# Nanobody variants against a bacterial DUF3764 domain-containing protein

Target, a DUF3764 domain-containing protein: MKIIINVRITQGYEKWVELFHSADAVREEYGVTVLAYGHDKDDESNVYQVIEIESMERMQEAMSNPELQKMRTDAGVDLDSQKITFLVE

Starting nanobody, numbered sequentially along its chain: QWQLVESGGGLVQAGGSLRLSCTASGFPVSGNFMGWYRQTAGNEREWVALILKDGKTHYADSVKGRFTISRDNAKNTVYLQMNSLKPEDTAVYYCTAITVDKKEYELRYYWGQGTPVTVSS

Predicted starting complex, target first:
Amino acid sequence: MKIIINVRITQGYEKWVELFHSADAVREEYGVTVLAYGHDKDDESNVYQVIEIESMERMQEAMSNPELQKMRTDAGVDLDSQKITFLVE
Amino acid sequence: QWQLVESGGGLVQAGGSLRLSCTASGFPVSGNFMGWYRQTAGNEREWVALILKDGKTHYADSVKGRFTISRDNAKNTVYLQMNSLKPEDTAVYYCTAITVDKKEYELRYYWGQGTPVTVSS
């Protein structure tokens, strides 16, 4: 299934991209495939990801993974801003 | 409605201890990933501790060895035991759950209201 994740970031987009890619192997372990990512053209702190997930339960496990939680903290992700949109194809 | 309510925060001297509690309503703490975050004014929430469905625990480096997360399934409550507190531990502490609602297609963090902790030198 495909989802869109939207978050705000506070430590800059280049740092977020670097930390985001440092977690590529961990995401693969959870069956998470990154299809696209970027920031709003009018707001570099407003980040979007389009990802494919195996199931909601597998994604819950990925979100709970401590390496991914540390990565989000280090990148300055504002977790209160997080929005997840489920896509129907 | 799903809800998390934190308690146990307060003022404590450096080197002291506090135990924070988080009681869940509407869902079991044993069936979800539960954790603690903390936040200082003007900053983002920082991960502190996590307890997995199988009971395995993880900690941020800044608190490892001083803080312990646990749960009591009978009370539907998660705890954070904080020992050897330092002034830099001063923050509002938030309980969180990472939850799935398959019927409503929801996958999200749930947050409590927060409980303030102040560590004086």

All structures and outcomes here are computed predictions, and none has been tested experimentally.

## 1. Position 108

What does asparagine in place of the binder's Arg108 do?

Predicted binding is much weaker. This CDR3 arginine has no consistent target contact, yet the variant cannot be placed reliably on the target. The contacts do not explain the loss.

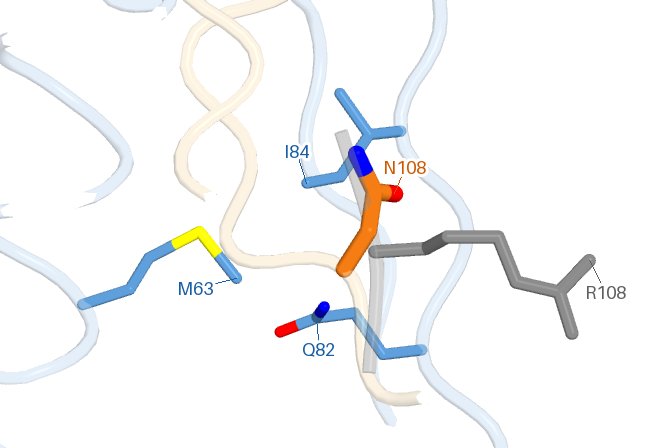
Asparagine (orange) in place of Arg108 (gray), overlaid on the earlier pose, with target Met63, Gln82 and Ile84 (blue). The close-ups each come from a single predicted structure, whose polar contacts are dashed; some don't hold up in repeat predictions, and the text doesn't count them.

## 2. Position 33

How does histidine in place of Phe33, in CDR1, fare?

The variant is expected to be a much weaker binder. Phenylalanine rests against the target's helical Gln60, Glu61 and Ser64. A more polar ring may fit poorly there, but no dependable pose emerges to show why.

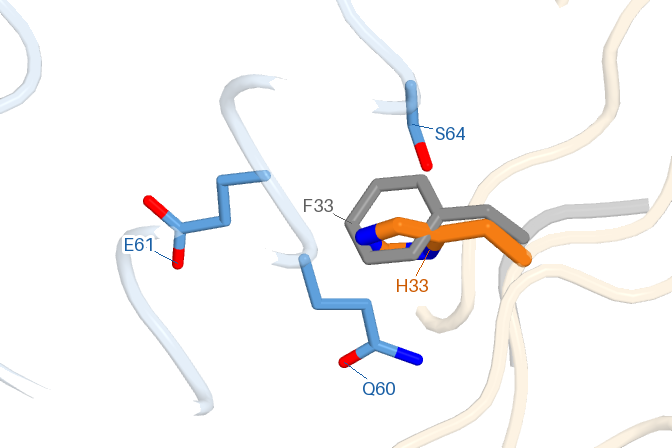
Histidine in place of Phe33, with target Gln60, Glu61 and Ser64.

## 3. Position 109

What follows from phenylalanine in place of Tyr109, in CDR3?

The replacement is computed to be strongly unfavorable. Tyrosine lies against target Met63, Leu79 and Gln82 and hydrogen-bonds to Arg72. Removing only its hydroxyl leaves the pose uncertain, suggesting that this polar tip matters.

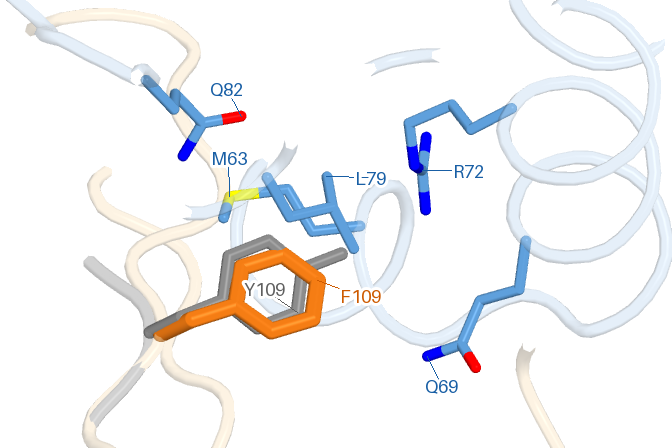
Phenylalanine in place of Tyr109, overlaid on the earlier pose, with target Met63, Arg72, Leu79 and Gln82.

## 4. Position 106

What about isoleucine in place of Glu106, also in CDR3?

Predicted binding is weaker. Glutamate only grazes target Met56 and Phe86, and the variant has no reliable placement. A hydrophobic side chain may be ill suited to this edge of the interface.

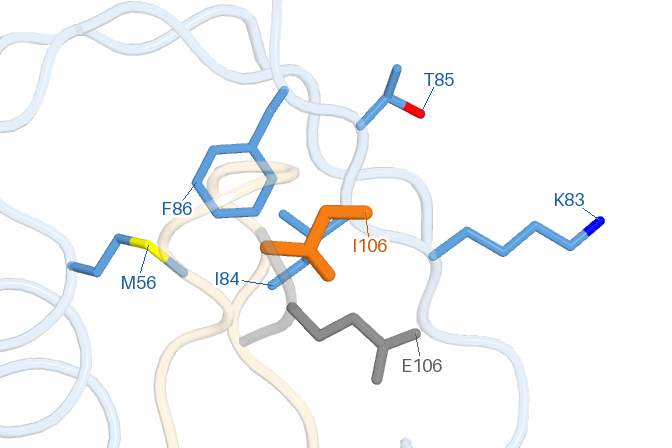
Isoleucine in place of Glu106, overlaid on the earlier pose, with target Met56 and Lys83 through Phe86.

## 5. Position 33

How does asparagine in place of the binder's Phe33 compare?

Predicted binding is stronger, making this the best design so far. Asparagine trades the ring's broad contact for a hydrogen bond to target Ser64, and its small amide plausibly suits this polar helix surface. The gain comes although binder Ile98 loses its packing against target Gln60, and binder Tyr109 its bond to Arg72.

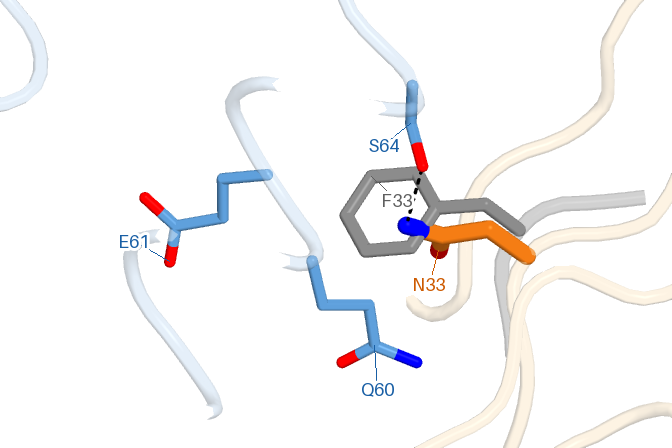
Asparagine in place of Phe33, with target Gln60, Glu61 and Ser64.

## 6. Position 108

With Asn33 carried forward, what does asparagine in place of Arg108 do?

Again, the variant is expected to be a much weaker binder. Arginine merely brushes target Met63, too little contact to explain why the pose becomes uncertain without it.

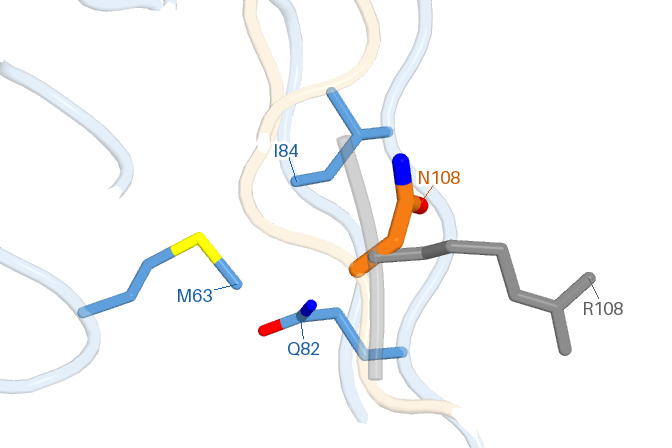
Asparagine in place of Arg108, overlaid on the earlier pose, with target Met63, Gln82 and Ile84.

## 7. Position 33

What happens with tyrosine in place of the binder's Asn33?

This is computed to be unfavorable, so Asn33 stays. Tyrosine covers target Gln60, Glu61 and Ser64 as phenylalanine does, but gives up the hydrogen bond to Ser64. That bond appears more useful than a ring's wider contact.

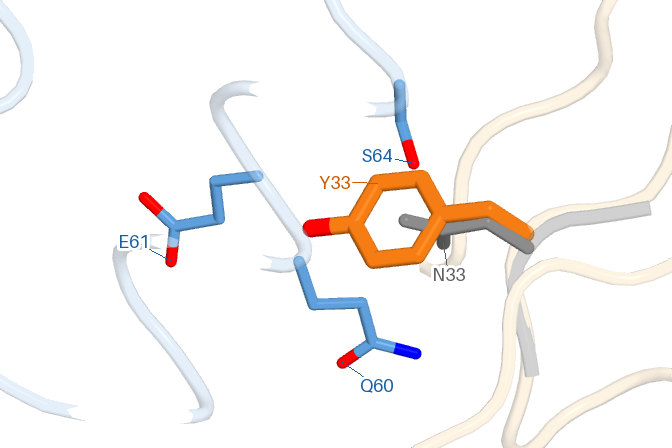
Tyrosine in place of Asn33, with target Gln60, Glu61 and Ser64.

## 8. Position 99

What does arginine in place of Thr99, in CDR3, do?

Predicted binding is much stronger, and Arg99 joins Asn33 in the best design so far. Both side chains only skim target Gln60, so direct contact does not explain the gain.

Elsewhere, framework Glu44 gains a hydrogen bond to target Thr10 and no longer sits near the like-charged Asp78. Framework Trp47 gains a hydrogen bond to target Gln69 and contact with Lys70, while binder Lys53 loses its bond to target Gln60. Arginine may act indirectly, by adjusting how the nanobody sits.

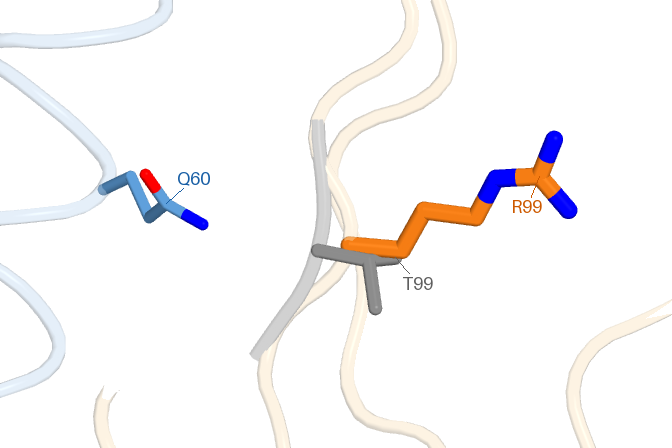
Arginine in place of Thr99, with target Gln60.

## 9. Position 108

With Arg99 present, how does asparagine in place of Arg108 fare?

Predicted binding is about the same, and Arg108 stays. Where arginine has no lasting contact, asparagine hydrogen-bonds to target Gln82's backbone and side chain. Binder Tyr109 also gains a bond to the backbone of target Met63. These bonds bring no net benefit, but Arg99 seems to make the replacement tolerable.

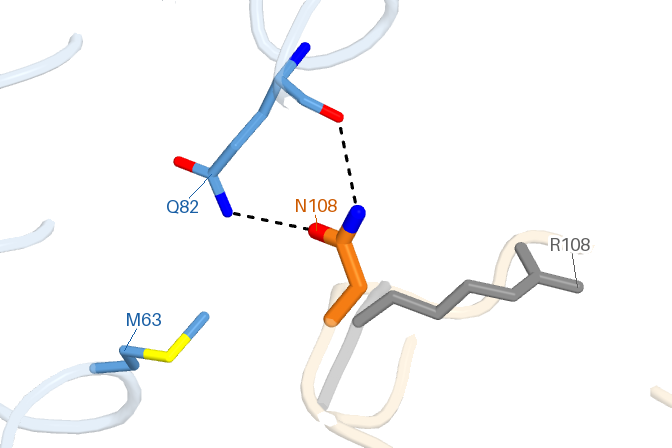
Asparagine in place of Arg108, with target Met63 and Gln82.

## 10. Position 109

What comes of arginine in place of the binder's Tyr109?

The variant is expected to be a much weaker binder. Arginine hydrogen-bonds to target Gln69 and the Met63 backbone, but forfeits the ring's packing and puts positive charge near Arg72, tyrosine's hydrogen-bond partner in the best design so far. Binder Trp47 also loses its hold on target Gln69 and Lys70. Repulsion and lost packing probably outweigh the new bonds.

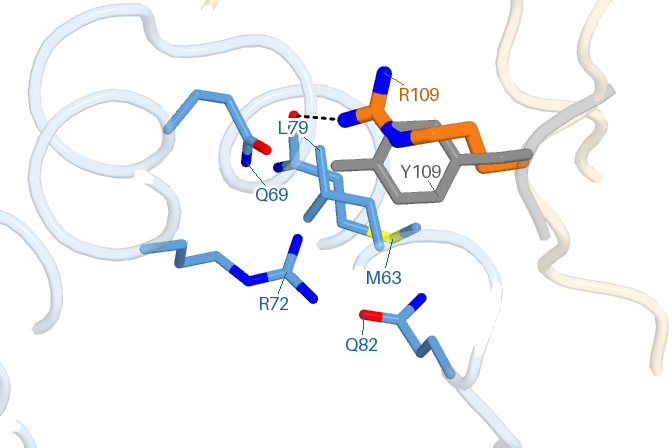
Arginine in place of Tyr109, with target Met63, Gln69, Arg72, Leu79 and Gln82.

## 11. Position 107

How does tryptophan in place of Leu107, in CDR3, compare?

It is computed to be strongly unfavorable. Leucine nestles among target Met59, Gln60, Met63, Ile84 and Phe86, a largely hydrophobic patch between helix and strand. Tryptophan yields no trustworthy pose, perhaps because its double ring is too bulky.

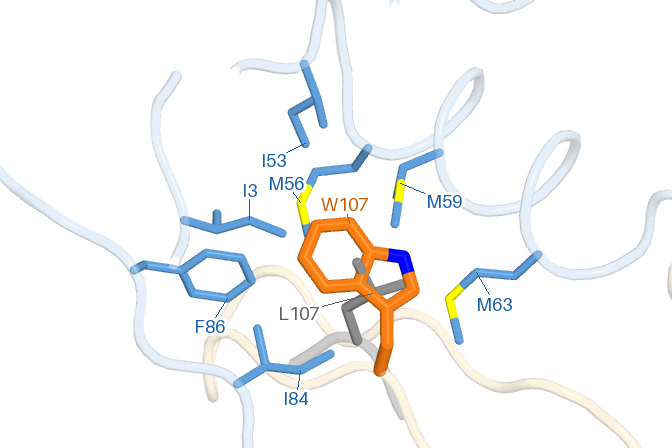
Tryptophan in place of Leu107, with target Met56, Met59, Met63, Ile84 and Phe86.

## 12. Position 109

What about asparagine in place of the binder's Tyr109?

Predicted binding is much weaker. The short amide hardly reaches target Met63 and loses Arg72, Leu79 and Gln82, while binder Trp47 loses contact with target Lys70. Together, the replacements at 109 suggest a need for both ring and hydroxyl.

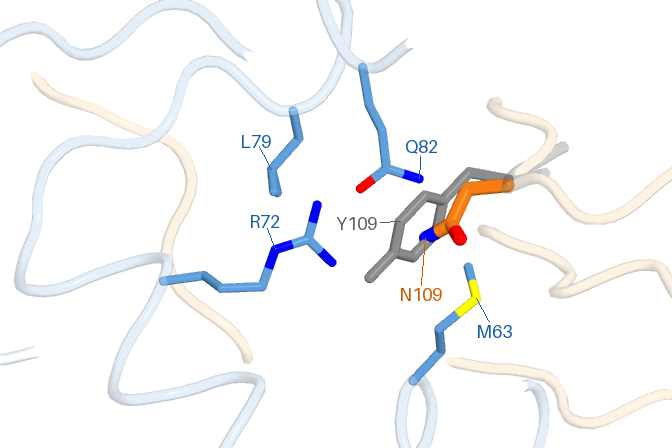
Asparagine in place of Tyr109, with target Met63, Arg72, Leu79 and Gln82.

## 13. Position 107

What happens with isoleucine in place of the binder's Leu107?

The variant is expected to be a stronger binder and becomes the best design so far. Isoleucine keeps target Met59, Met63 and Phe86, exchanging Gln60 and Ile84 for Met56. It matches leucine in size but branches nearer the backbone, a shape that may better fit this methionine-rich patch.

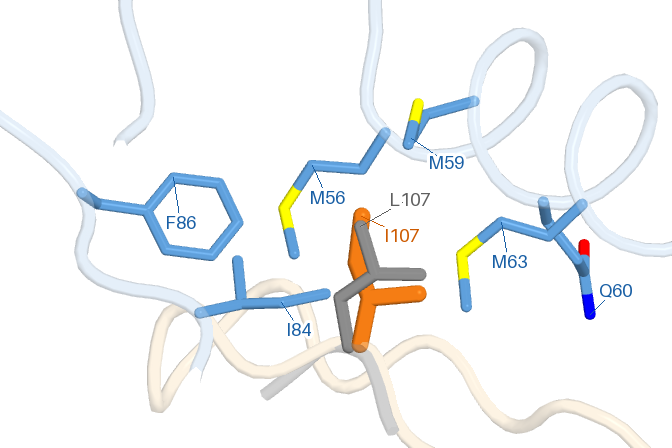
Isoleucine in place of Leu107, with target Met56, Met59, Gln60, Met63, Ile84 and Phe86.

## 14. Position 108

Next to Ile107, what does asparagine in place of Arg108 do?

Predicted binding is essentially unchanged, so arginine remains, still without a stable target contact. Asparagine again hydrogen-bonds to target Gln82, and binder Ile107 picks up Gln60 and Ile84. Losses may offset this: binder Glu46 parts from target Thr73, and binder Ile98 from Ser64.

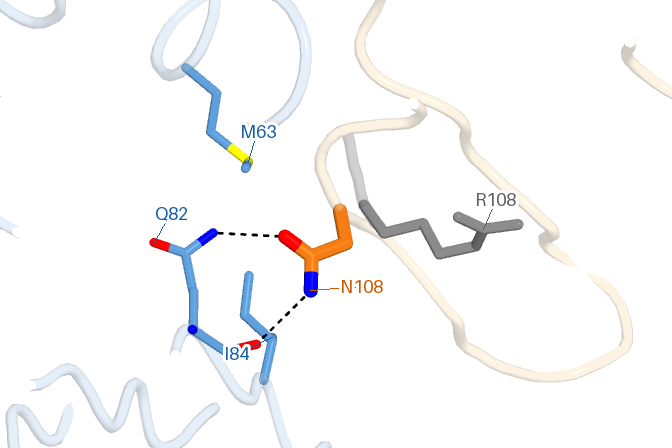
Asparagine in place of Arg108, with target Met63, Gln82 and Ile84.

## 15. Position 102

How does isoleucine in place of Lys102, in CDR3, fare?

The replacement is computed to be strongly unfavorable. Both side chains touch target Met56 and Glu57, but only lysine forms a salt bridge with Glu57, and losing it is the likely cause. Framework Glu44 also loses its bond to target Thr10 and contact with Gly76, and sits near the negative Asp78 again.

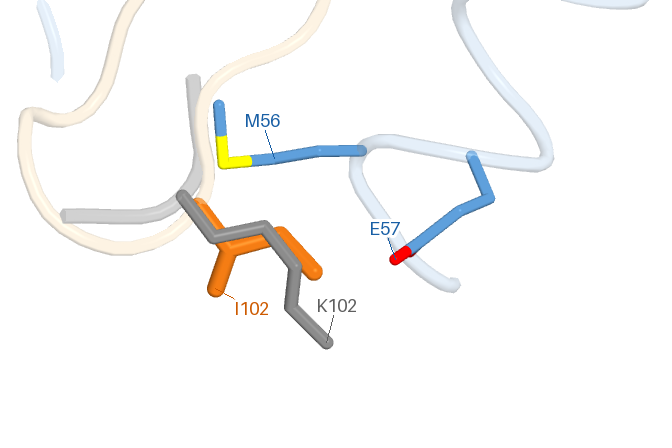
Isoleucine in place of Lys102, with target Met56 and Glu57.

## 16. Position 106

What follows from aspartate in place of the binder's Glu106?

Predicted binding is weaker. Both acids make only glancing contact with target Met56 and Phe86, though framework Tyr37 loses its hydrogen bond to target Gln69. Since isoleucine also fares worse, both length and charge may matter, but the local contacts do not show why.

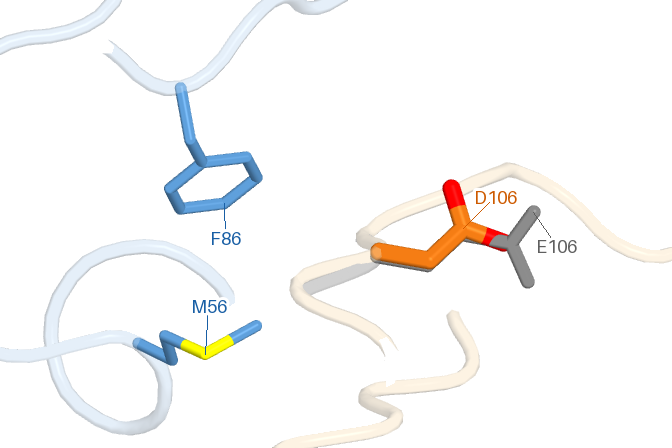
Aspartate in place of Glu106, with target Met56 and Phe86.

## The best design and what the target favors

The best design overall carries Asn33, Arg99 and Ile107, and is expected to be a much stronger binder than the starting nanobody.

Its sequence: QWQLVESGGGLVQAGGSLRLSCTASGFPVSGNNMGWYRQTAGNEREWVALILKDGKTHYADSVKGRFTISRDNAKNTVYLQMNSLKPEDTAVYYCTAIRVDKKEYEIRYYWGQGTPVTVSS

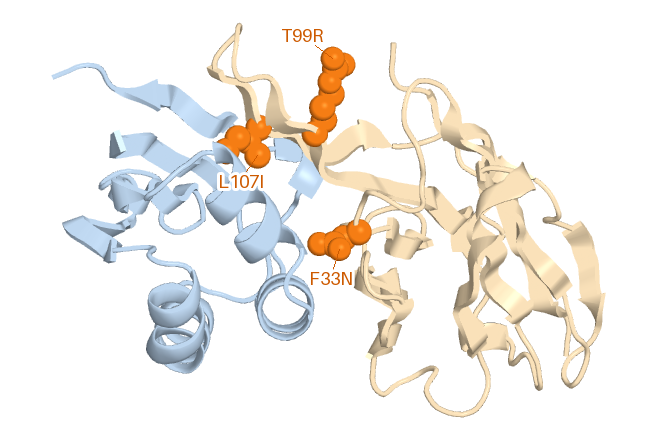
The final complex, with the target pale blue, the binder pale orange and side chains that differ from the start as orange spheres.

The predictions favor a CDR3 that covers the target's hydrophobic patch around Met56, Met59, Met63 and Phe86. Binder position 107 does best with a medium-sized aliphatic side chain, isoleucine ahead of leucine. Position 109 favors tyrosine, whose ring meets target Met63 and Leu79 while its hydroxyl can bond to Arg72. Position 102 favors a positive lysine opposite target Glu57, and position 33 a small polar amide beside Glu61 and Ser64.

Binder Arg99 and Glu106 are favored despite little direct contact. Framework Tyr37, Glu44, Arg45, Trp47 and Trp111 extend the modelled interface, though no variant tests them.

The predictions argue against rings at 33, tryptophan at 107, a hydrophobic replacement at 102, isoleucine or aspartate at 106, and losing either ring or hydroxyl at 109. Asparagine at 108 is tolerated only in designs carrying Arg99, and even there its extra hydrogen bonds bring no predicted gain.